# Designing a nanobody against a DUF4440 domain-containing protein

The target is a DUF4440 domain-containing protein from Bacteroidota, possibly a single domain of it. The site combines helices, strands and loops, with methionine, leucine and aromatic side chains alongside polar and charged ones.

Target sequence: MKNLFFYLTLVIISACSGSSTQEVIDTDLAFSELSASQGMNHAFLTYAHDSAVMLRKNHEPILGSRAMHELFNAPDSSFTLTWKPSYATIAQSGELAYTYGIYTLTAGQDTSFGTYVTIWKKTAQGWRWVLDSGNAGLGIKNQ

The binder is a 113-residue nanobody that starts as: QVQLVESGGGLVQPGRSLRLSCAASGYNVSIGYTAWYRQAPGKQRELVASILYLDNTKYADSVKGRFTISRDNGKNTVYLQMNSLKPEDTAVYYCNVNLKEYWGQGTQVTVSS

Co-folded model of the target and the binder:
Amino acid sequence: MKNLFFYLTLVIISACSGSSTQEVIDTDLAFSELSASQGMNHAFLTYAHDSAVMLRKNHEPILGSRAMHELFNAPDSSFTLTWKPSYATIAQSGELAYTYGIYTLTAGQDTSFGTYVTIWKKTAQGWRWVLDSGNAGLGIKNQ
Amino acid sequence: QVQLVESGGGLVQPGRSLRLSCAASGYNVSIGYTAWYRQAPGKQRELVASILYLDNTKYADSVKGRFTISRDNGKNTVYLQMNSLKPEDTAVYYCNVNLKEYWGQGTQVTVSS
């Protein structure tokens, strides 16, 4: 007697992940938390894309993985840099996004603030920053 | 092997200017903490000015408006522009990186008639 086996194939539908604005926000927050816990240099190298660009005042663009390793080459515990995104958006295609917000810089008892922008690209390993820039200060209001 | 070499000190009359330089090797001044401290005879070393990431600066109250800290990232060098010098500014000036961890040998500034 031949047994007829019906194969019930359990199709585990991996949701084809579209990227979301919340995913970008969460990445930028995780980036900030790593900067708080293990230092700015480590955090920036961990989240850097291979083609990352840093824009700095009075400097030509700083380009690529080798330049990022030279820029962030050693831990520095003399200050802490943290930030929170005020805004995030993602391209319709889901592979490019940006965040901007306010950063907090603490050295000893001193605290400074400024603004930042980070541009993100989606990779197989998650979001990686491809461009970062910032400015010191928030200006003077009601003085 | 962080090395810091200060230069630009000297003897000047009150009201004149000097520019101090701190050339760094083994430390990236463009993203790190760099500061100028000074020590007058018989006094403790005191912060004069500091510069951090994105050109965030701080100044001692006694030098605000007269002194300016700056850096040239291409030369890995930090500067202290000292204007309107007073006899009270007489001290050995030290370059510091990484919040009191590494120090130069110092450069003497003497302001006297």

All structures and binding outcomes here come from computation rather than measurement. Residues are numbered sequentially along each chain, not by an antibody scheme. Each step makes one mutation in the current lead, the best design so far, within one of its binding loops (CDR1, CDR2 and CDR3).

Step 1. Taken on its own, Ile31Trp in CDR1 is predicted to disfavor binding. Isoleucine rests against the target's hydrophobic Met40, Leu71 and Phe72. Tryptophan keeps Leu71 but trades the others for Met54 and Arg56, and binder Tyr27 loses its hydrogen bond to target Asp76. The double ring is probably too bulky to sit where isoleucine does.

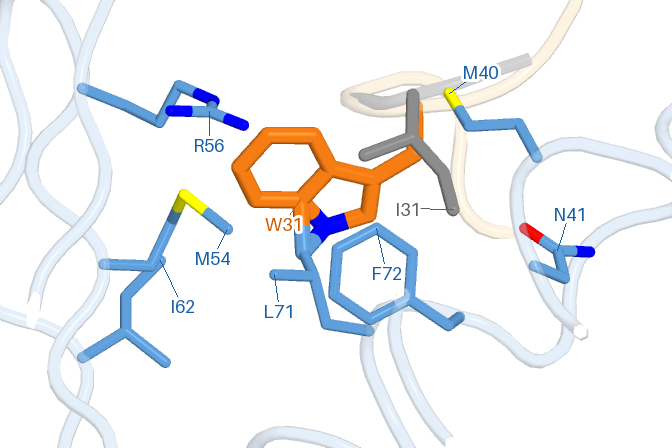
Ile31Trp, with the old side chain gray, the new one orange, and target residues including Met40, Leu71 and Phe72 blue. Here and below, any dashes link polar atoms that lie close in one sampled model; a bond that most other predictions lack is treated as absent in the text.

Step 2. If Tyr53Met is introduced into CDR2, binding is expected to weaken. Tyrosine lies against target Met40, Arg56 and Leu81. Methionine retains only the hydrophobic partners, and the bond from binder Tyr27 to target Asp76 again disappears. A flexible chain may fill this space less well than a flat ring.

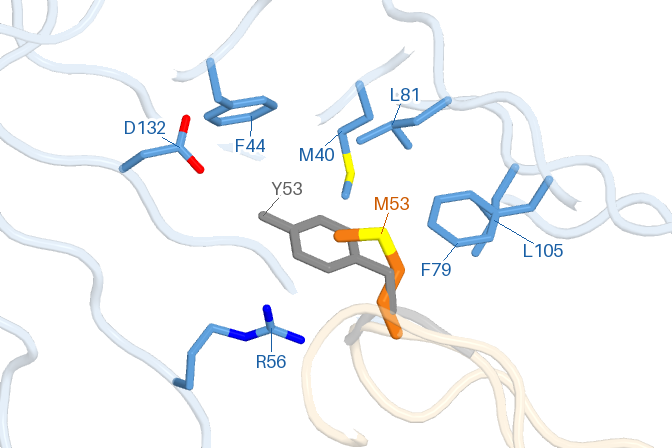
Tyr53Met beside target Met40, Arg56 and Leu81.

Step 3. Were the binder to take on Leu54Asp in CDR2, the predicted result would be weaker binding. Leucine touches target Arg56, Tyr103 and Gly134. The aspartate cannot be placed reliably, so contacts offer no explanation.

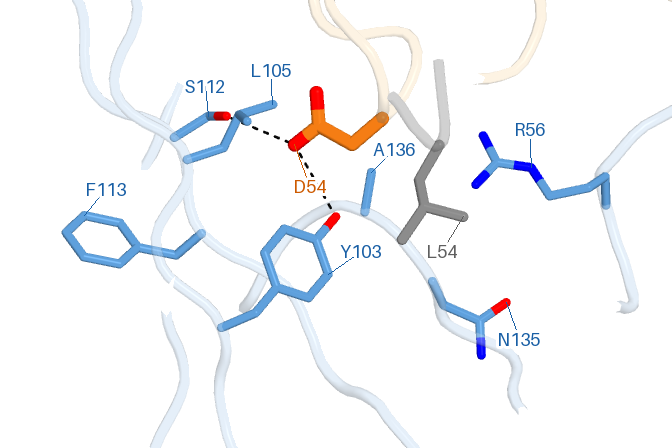
Leu54Asp near target Arg56 and Tyr103.

Step 4. The modelled interaction of the Ile31Ser variant roughly keeps the strength of the current lead. Serine gives up target Met40, still touches Phe72 and hydrogen-bonds to the Leu71 backbone. That bond, with a new one from the binder's Tyr33 backbone to target Asp76, may offset the lost hydrophobic surface. Isoleucine stays.

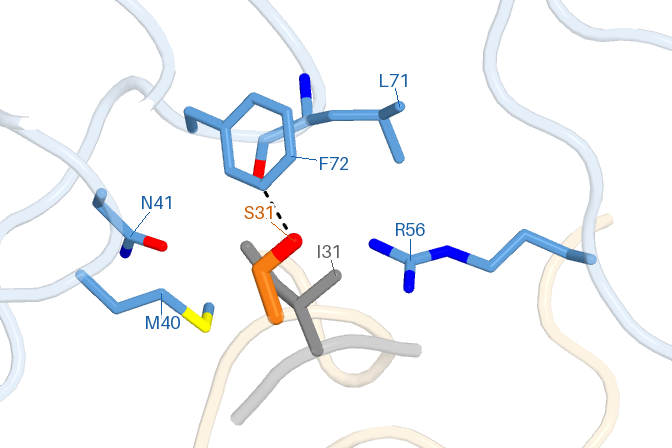
Ile31Ser with target Met40, Leu71 and Phe72.

Step 5. Against the current lead, the Ser30Asp variant wins on predicted affinity. This CDR1 residue keeps its backbone hydrogen bond to target Arg56, and its new negative charge adds a salt bridge to the same arginine. The pairing plausibly explains the gain, although other contacts shift: binder Lys58, for example, exchanges a salt bridge with target Asp110 for a hydrogen bond to the Thr111 backbone. Ser30Asp is carried forward.

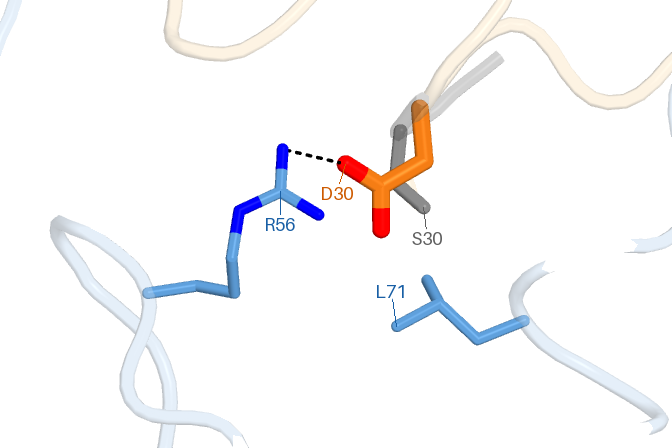
Ser30Asp beside target Arg56 and Leu71.

Step 6. On its own, Leu54Ile appears to disfavor binding in the model. Isoleucine keeps target Tyr103 and Gly134 but touches Asn135 in place of Arg56. The two side chains are isomers, so shape is the likely cause: isoleucine branches closer to the backbone.

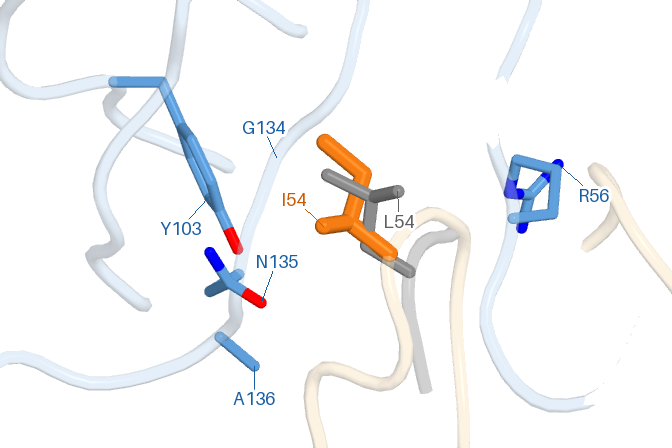
Leu54Ile among target Arg56, Tyr103, Gly134 and Asn135.

Step 7. If Tyr53Trp is introduced, predicted binding stays about the same. Tryptophan holds on to target Met40 and Arg56, and reaches Phe72 and Phe79 instead of Leu81. There seems to be room for a larger aromatic ring but no reward for it, and tyrosine stays.

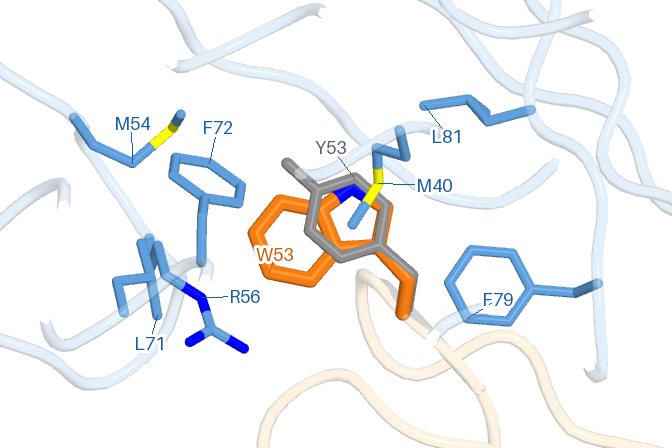
Tyr53Trp with target Met40, Arg56, Phe72 and Phe79.

Step 8. Were the binder to take on Tyr53Leu, the result would be a large loss of predicted binding. Leucine keeps target Met40 and Leu81, leaves Arg56 and picks up Phe79 and Leu105. Binder Asn28 also loses its hydrogen bond to the target's Leu71 backbone. Hydrophobic contact alone apparently cannot replace the ring.

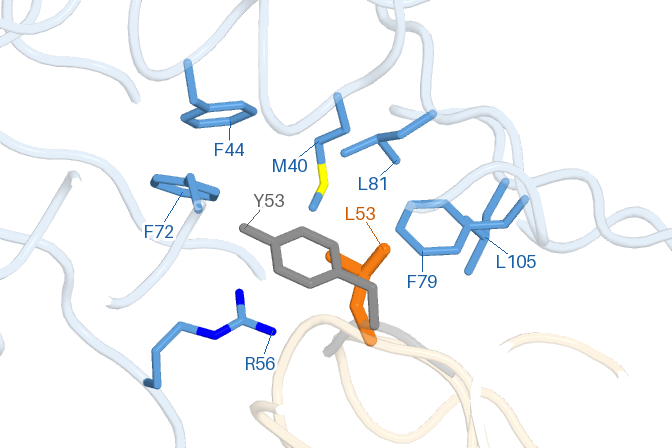
Tyr53Leu among target Met40, Phe79, Leu81 and Leu105.

Step 9. The computed interaction of the Tyr53Val variant loses much strength against the current lead. Valine meets target Met40, Phe79 and Leu105 but neither Arg56 nor Leu81. It is probably too short to span the space that a ring occupies.

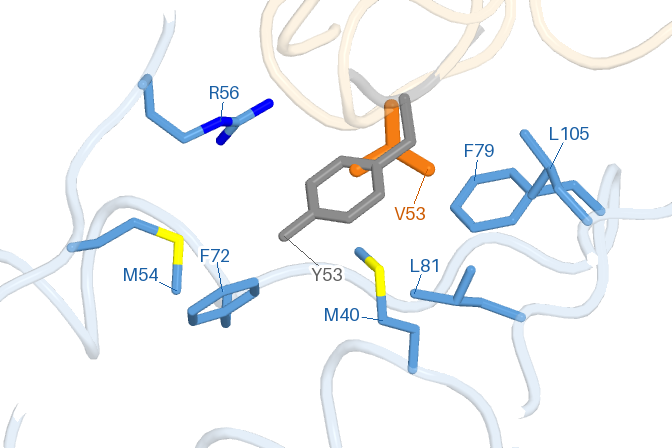
Tyr53Val near target Met40, Phe79 and Leu105.

Step 10. Against the current lead, the Tyr33Trp variant loses heavily on predicted affinity. This CDR1 tyrosine leans on target Ala107. The model gives no dependable placement for tryptophan, so the cause remains open.

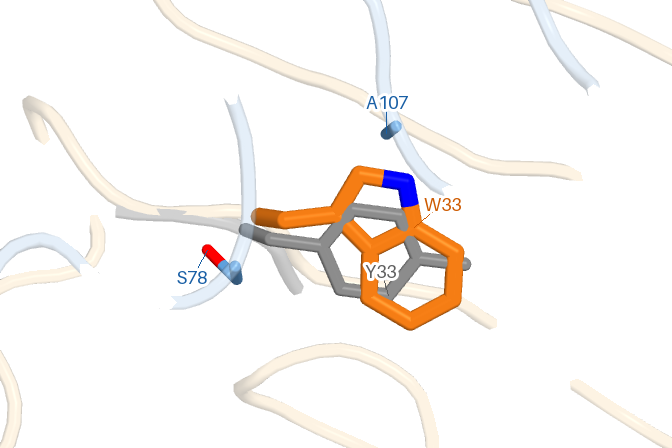
Tyr33Trp beside target Ser78 and Ala107.

Step 11. Taken on its own, Tyr53Phe is predicted to be binding-neutral. Phenylalanine makes tyrosine's contacts with target Met40, Arg56 and Leu81, which suggests that the ring does the work and the hydroxyl adds little. The current lead is unchanged.

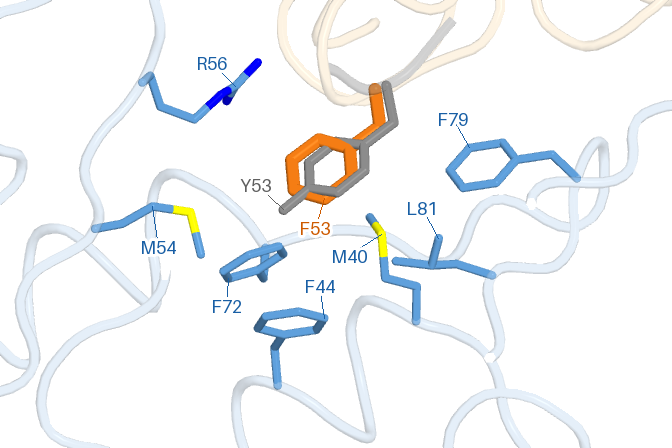
Tyr53Phe with target Met40, Arg56 and Leu81.

Step 12. If Asn56Phe is introduced into CDR2, binding is expected to weaken sharply. Asparagine hydrogen-bonds to target Tyr103 while touching Leu105 and Ser112. Phenylalanine touches all of these, plus Phe113 and Ala136, but cannot form the bond. Broader contact seems a poor exchange for a well-placed polar group.

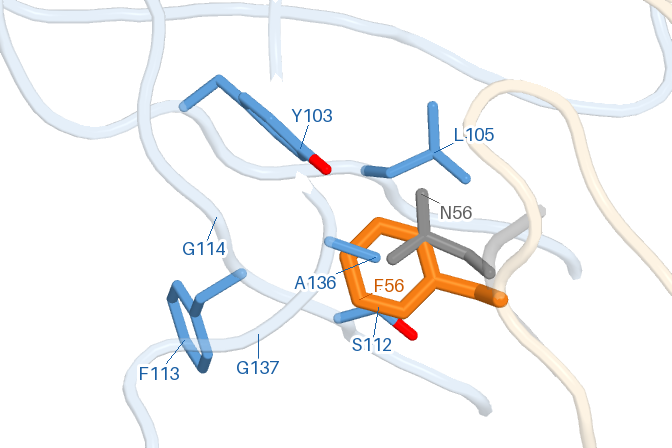
Asn56Phe among target Tyr103, Leu105, Ser112 and Phe113.

Step 13. Were the binder to take on Asn98Gly in CDR3, the result would be an improvement in predicted binding. Asparagine hydrogen-bonds to target Ser78, which glycine only grazes, so the local contacts do not explain the gain. Elsewhere, binder Tyr27 leaves target Pro75 and regains its hydrogen bond to Asp76, while binder Tyr53 loses contact with target Arg56. Removing the side chain may let the neighboring loops settle differently. Asn98Gly joins Ser30Asp in the current lead.

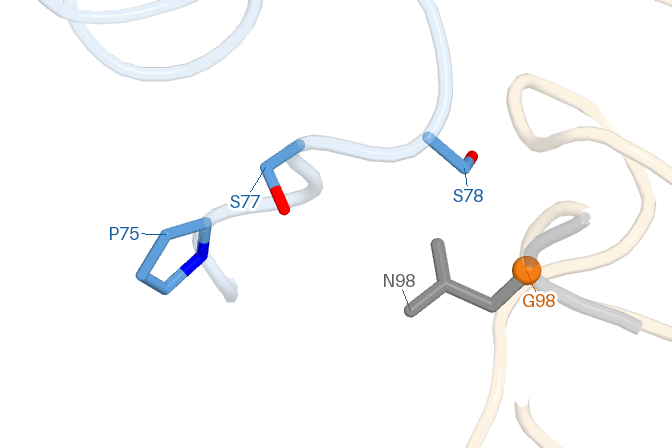
Asn98Gly near target Pro75, Ser77 and Ser78.

Step 14. With Leu54Asp made in this new background, the modelled interaction loses a great deal of strength. Leucine here rests on target Tyr103 and Gly134. Aspartate hydrogen-bonds to Tyr103 and Ser112 and touches Leu105 and Ala136, while binder Asn56 loses its own bond to Tyr103. The carboxylate may compete with that neighbor, and partly burying a charge is usually costly.

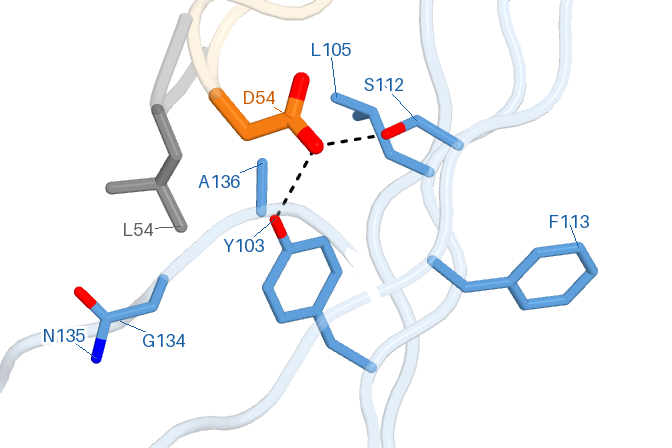
Leu54Asp with target Tyr103, Leu105, Ser112 and Ala136.

Step 15. Against the current lead, now carrying Gly98, the Tyr53Phe variant ties on predicted affinity. Either ring contacts target Met40 and Leu81, so the hydroxyl again looks dispensable. Tyrosine is retained.

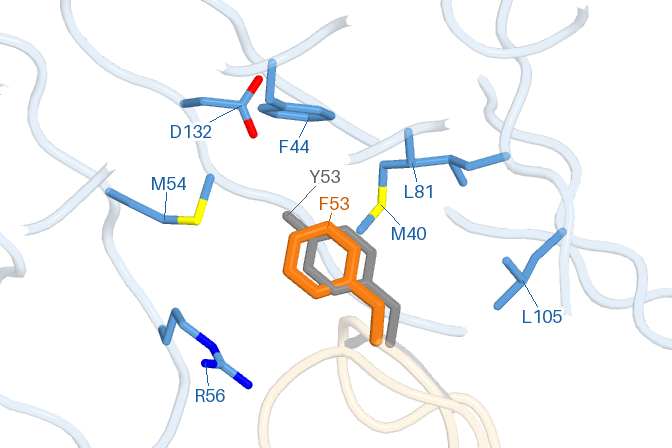
Tyr53Phe beside target Met40 and Leu81.

Step 16. Taken on its own, Asn28Tyr in CDR1 is predicted to disfavor binding strongly. Asparagine's hydrogen bond to the target's Leu71 backbone gives way to a ring lying against Glu70 and Leu71. A new salt bridge from binder Asp55 to target Lys57 does not rescue the variant. The compact amide probably suits this helical stretch better than a bulky ring.

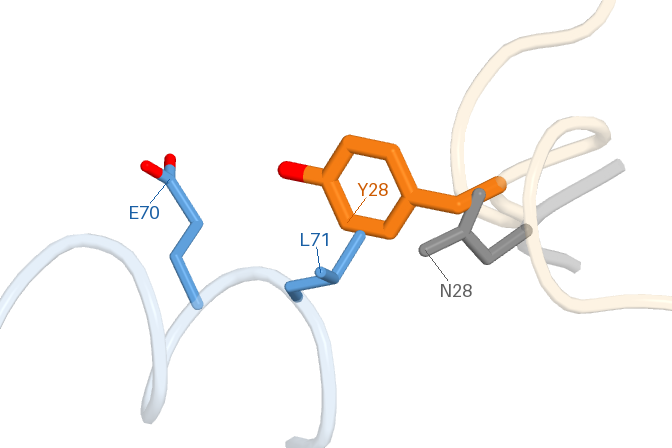
Asn28Tyr next to target Glu70 and Leu71.

Step 17. If Leu52Phe is introduced into CDR2, computed binding weakens greatly. Leucine sits against target Phe79 and Leu105, whereas phenylalanine keeps Leu105 and swaps Phe79 for Ala107. Binder Asp30 also loses its backbone hydrogen bond to target Arg56. The larger side chain may shift the binder enough to outweigh two apparent benefits: binder Asp55 pairs with target Lys57, and binder Arg71 no longer lies close to the like-charged Arg56.

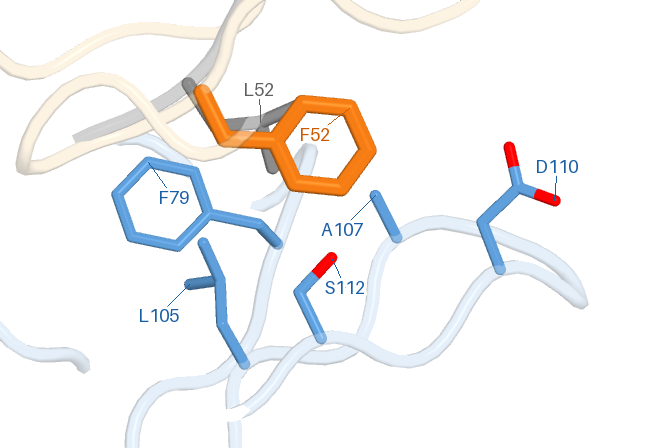
Leu52Phe among target Phe79, Leu105 and Ala107.

Step 18. Were the binder to take on Asn56Ser, a large loss of binding would be expected. Serine hydrogen-bonds to target Ser112 but lacks asparagine's bond to Tyr103 and its contacts with Leu105 and Ala136. Reach seems to matter here as well as polarity.

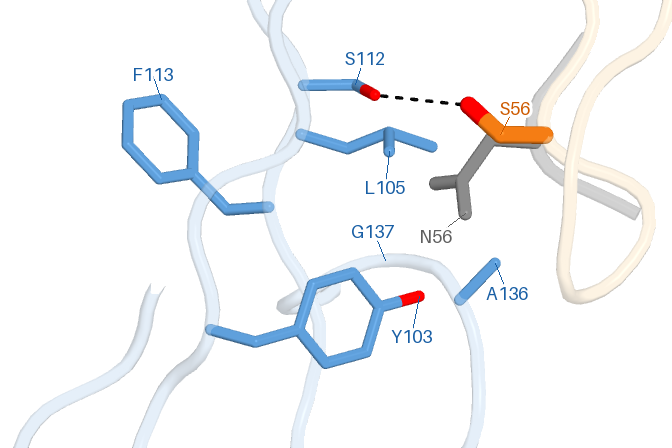
Asn56Ser with target Tyr103, Leu105, Ser112 and Ala136.

The best design overall is Ser30Asp+Asn98Gly. It is predicted to bind far better than the starting nanobody, with moderate confidence in the modelled interface.

Final sequence: QVQLVESGGGLVQPGRSLRLSCAASGYNVDIGYTAWYRQAPGKQRELVASILYLDNTKYADSVKGRFTISRDNGKNTVYLQMNSLKPEDTAVYYCNVGLKEYWGQGTQVTVSS

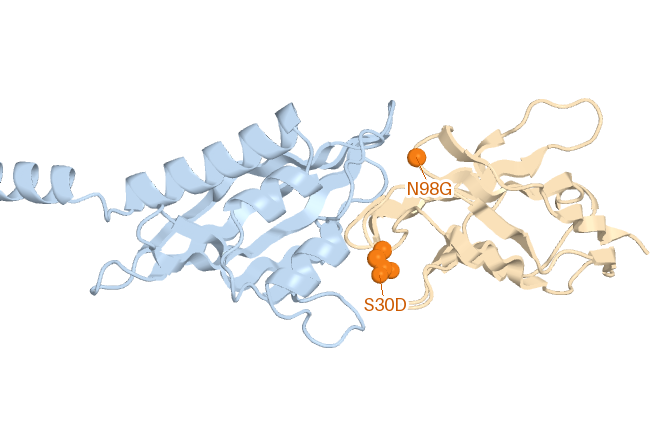
The final complex, with the target pale blue, the binder pale orange and the Ser30Asp+Asn98Gly positions as orange spheres.

What does this target want from a binder? In CDR2, the predictions favor a closely fitted hydrophobic patch: Leu52 against target Phe79 and Leu105, an aromatic ring at 53 against Met40 and Leu81, and Leu54 against Tyr103 and Gly134. Tyrosine, phenylalanine and tryptophan serve about equally at 53. Next to this patch, they favor Asn56, whose amide reaches target Tyr103.

In CDR1, they favor Asn28 for its bond to the target's Leu71 backbone and aspartate at 30 near target Arg56, although the final model retains only that aspartate's backbone hydrogen bond and not its salt bridge. Position 31 accepts isoleucine or serine, and tyrosine is preferred over tryptophan at 33. In CDR3, glycine is favored over asparagine at 98.

The predictions argue against non-aromatic side chains at binder position 53, aspartate or isoleucine at 54, replacements at 56 that give up the bond to target Tyr103, and added aromatic bulk at 28, 31, 33 or 52.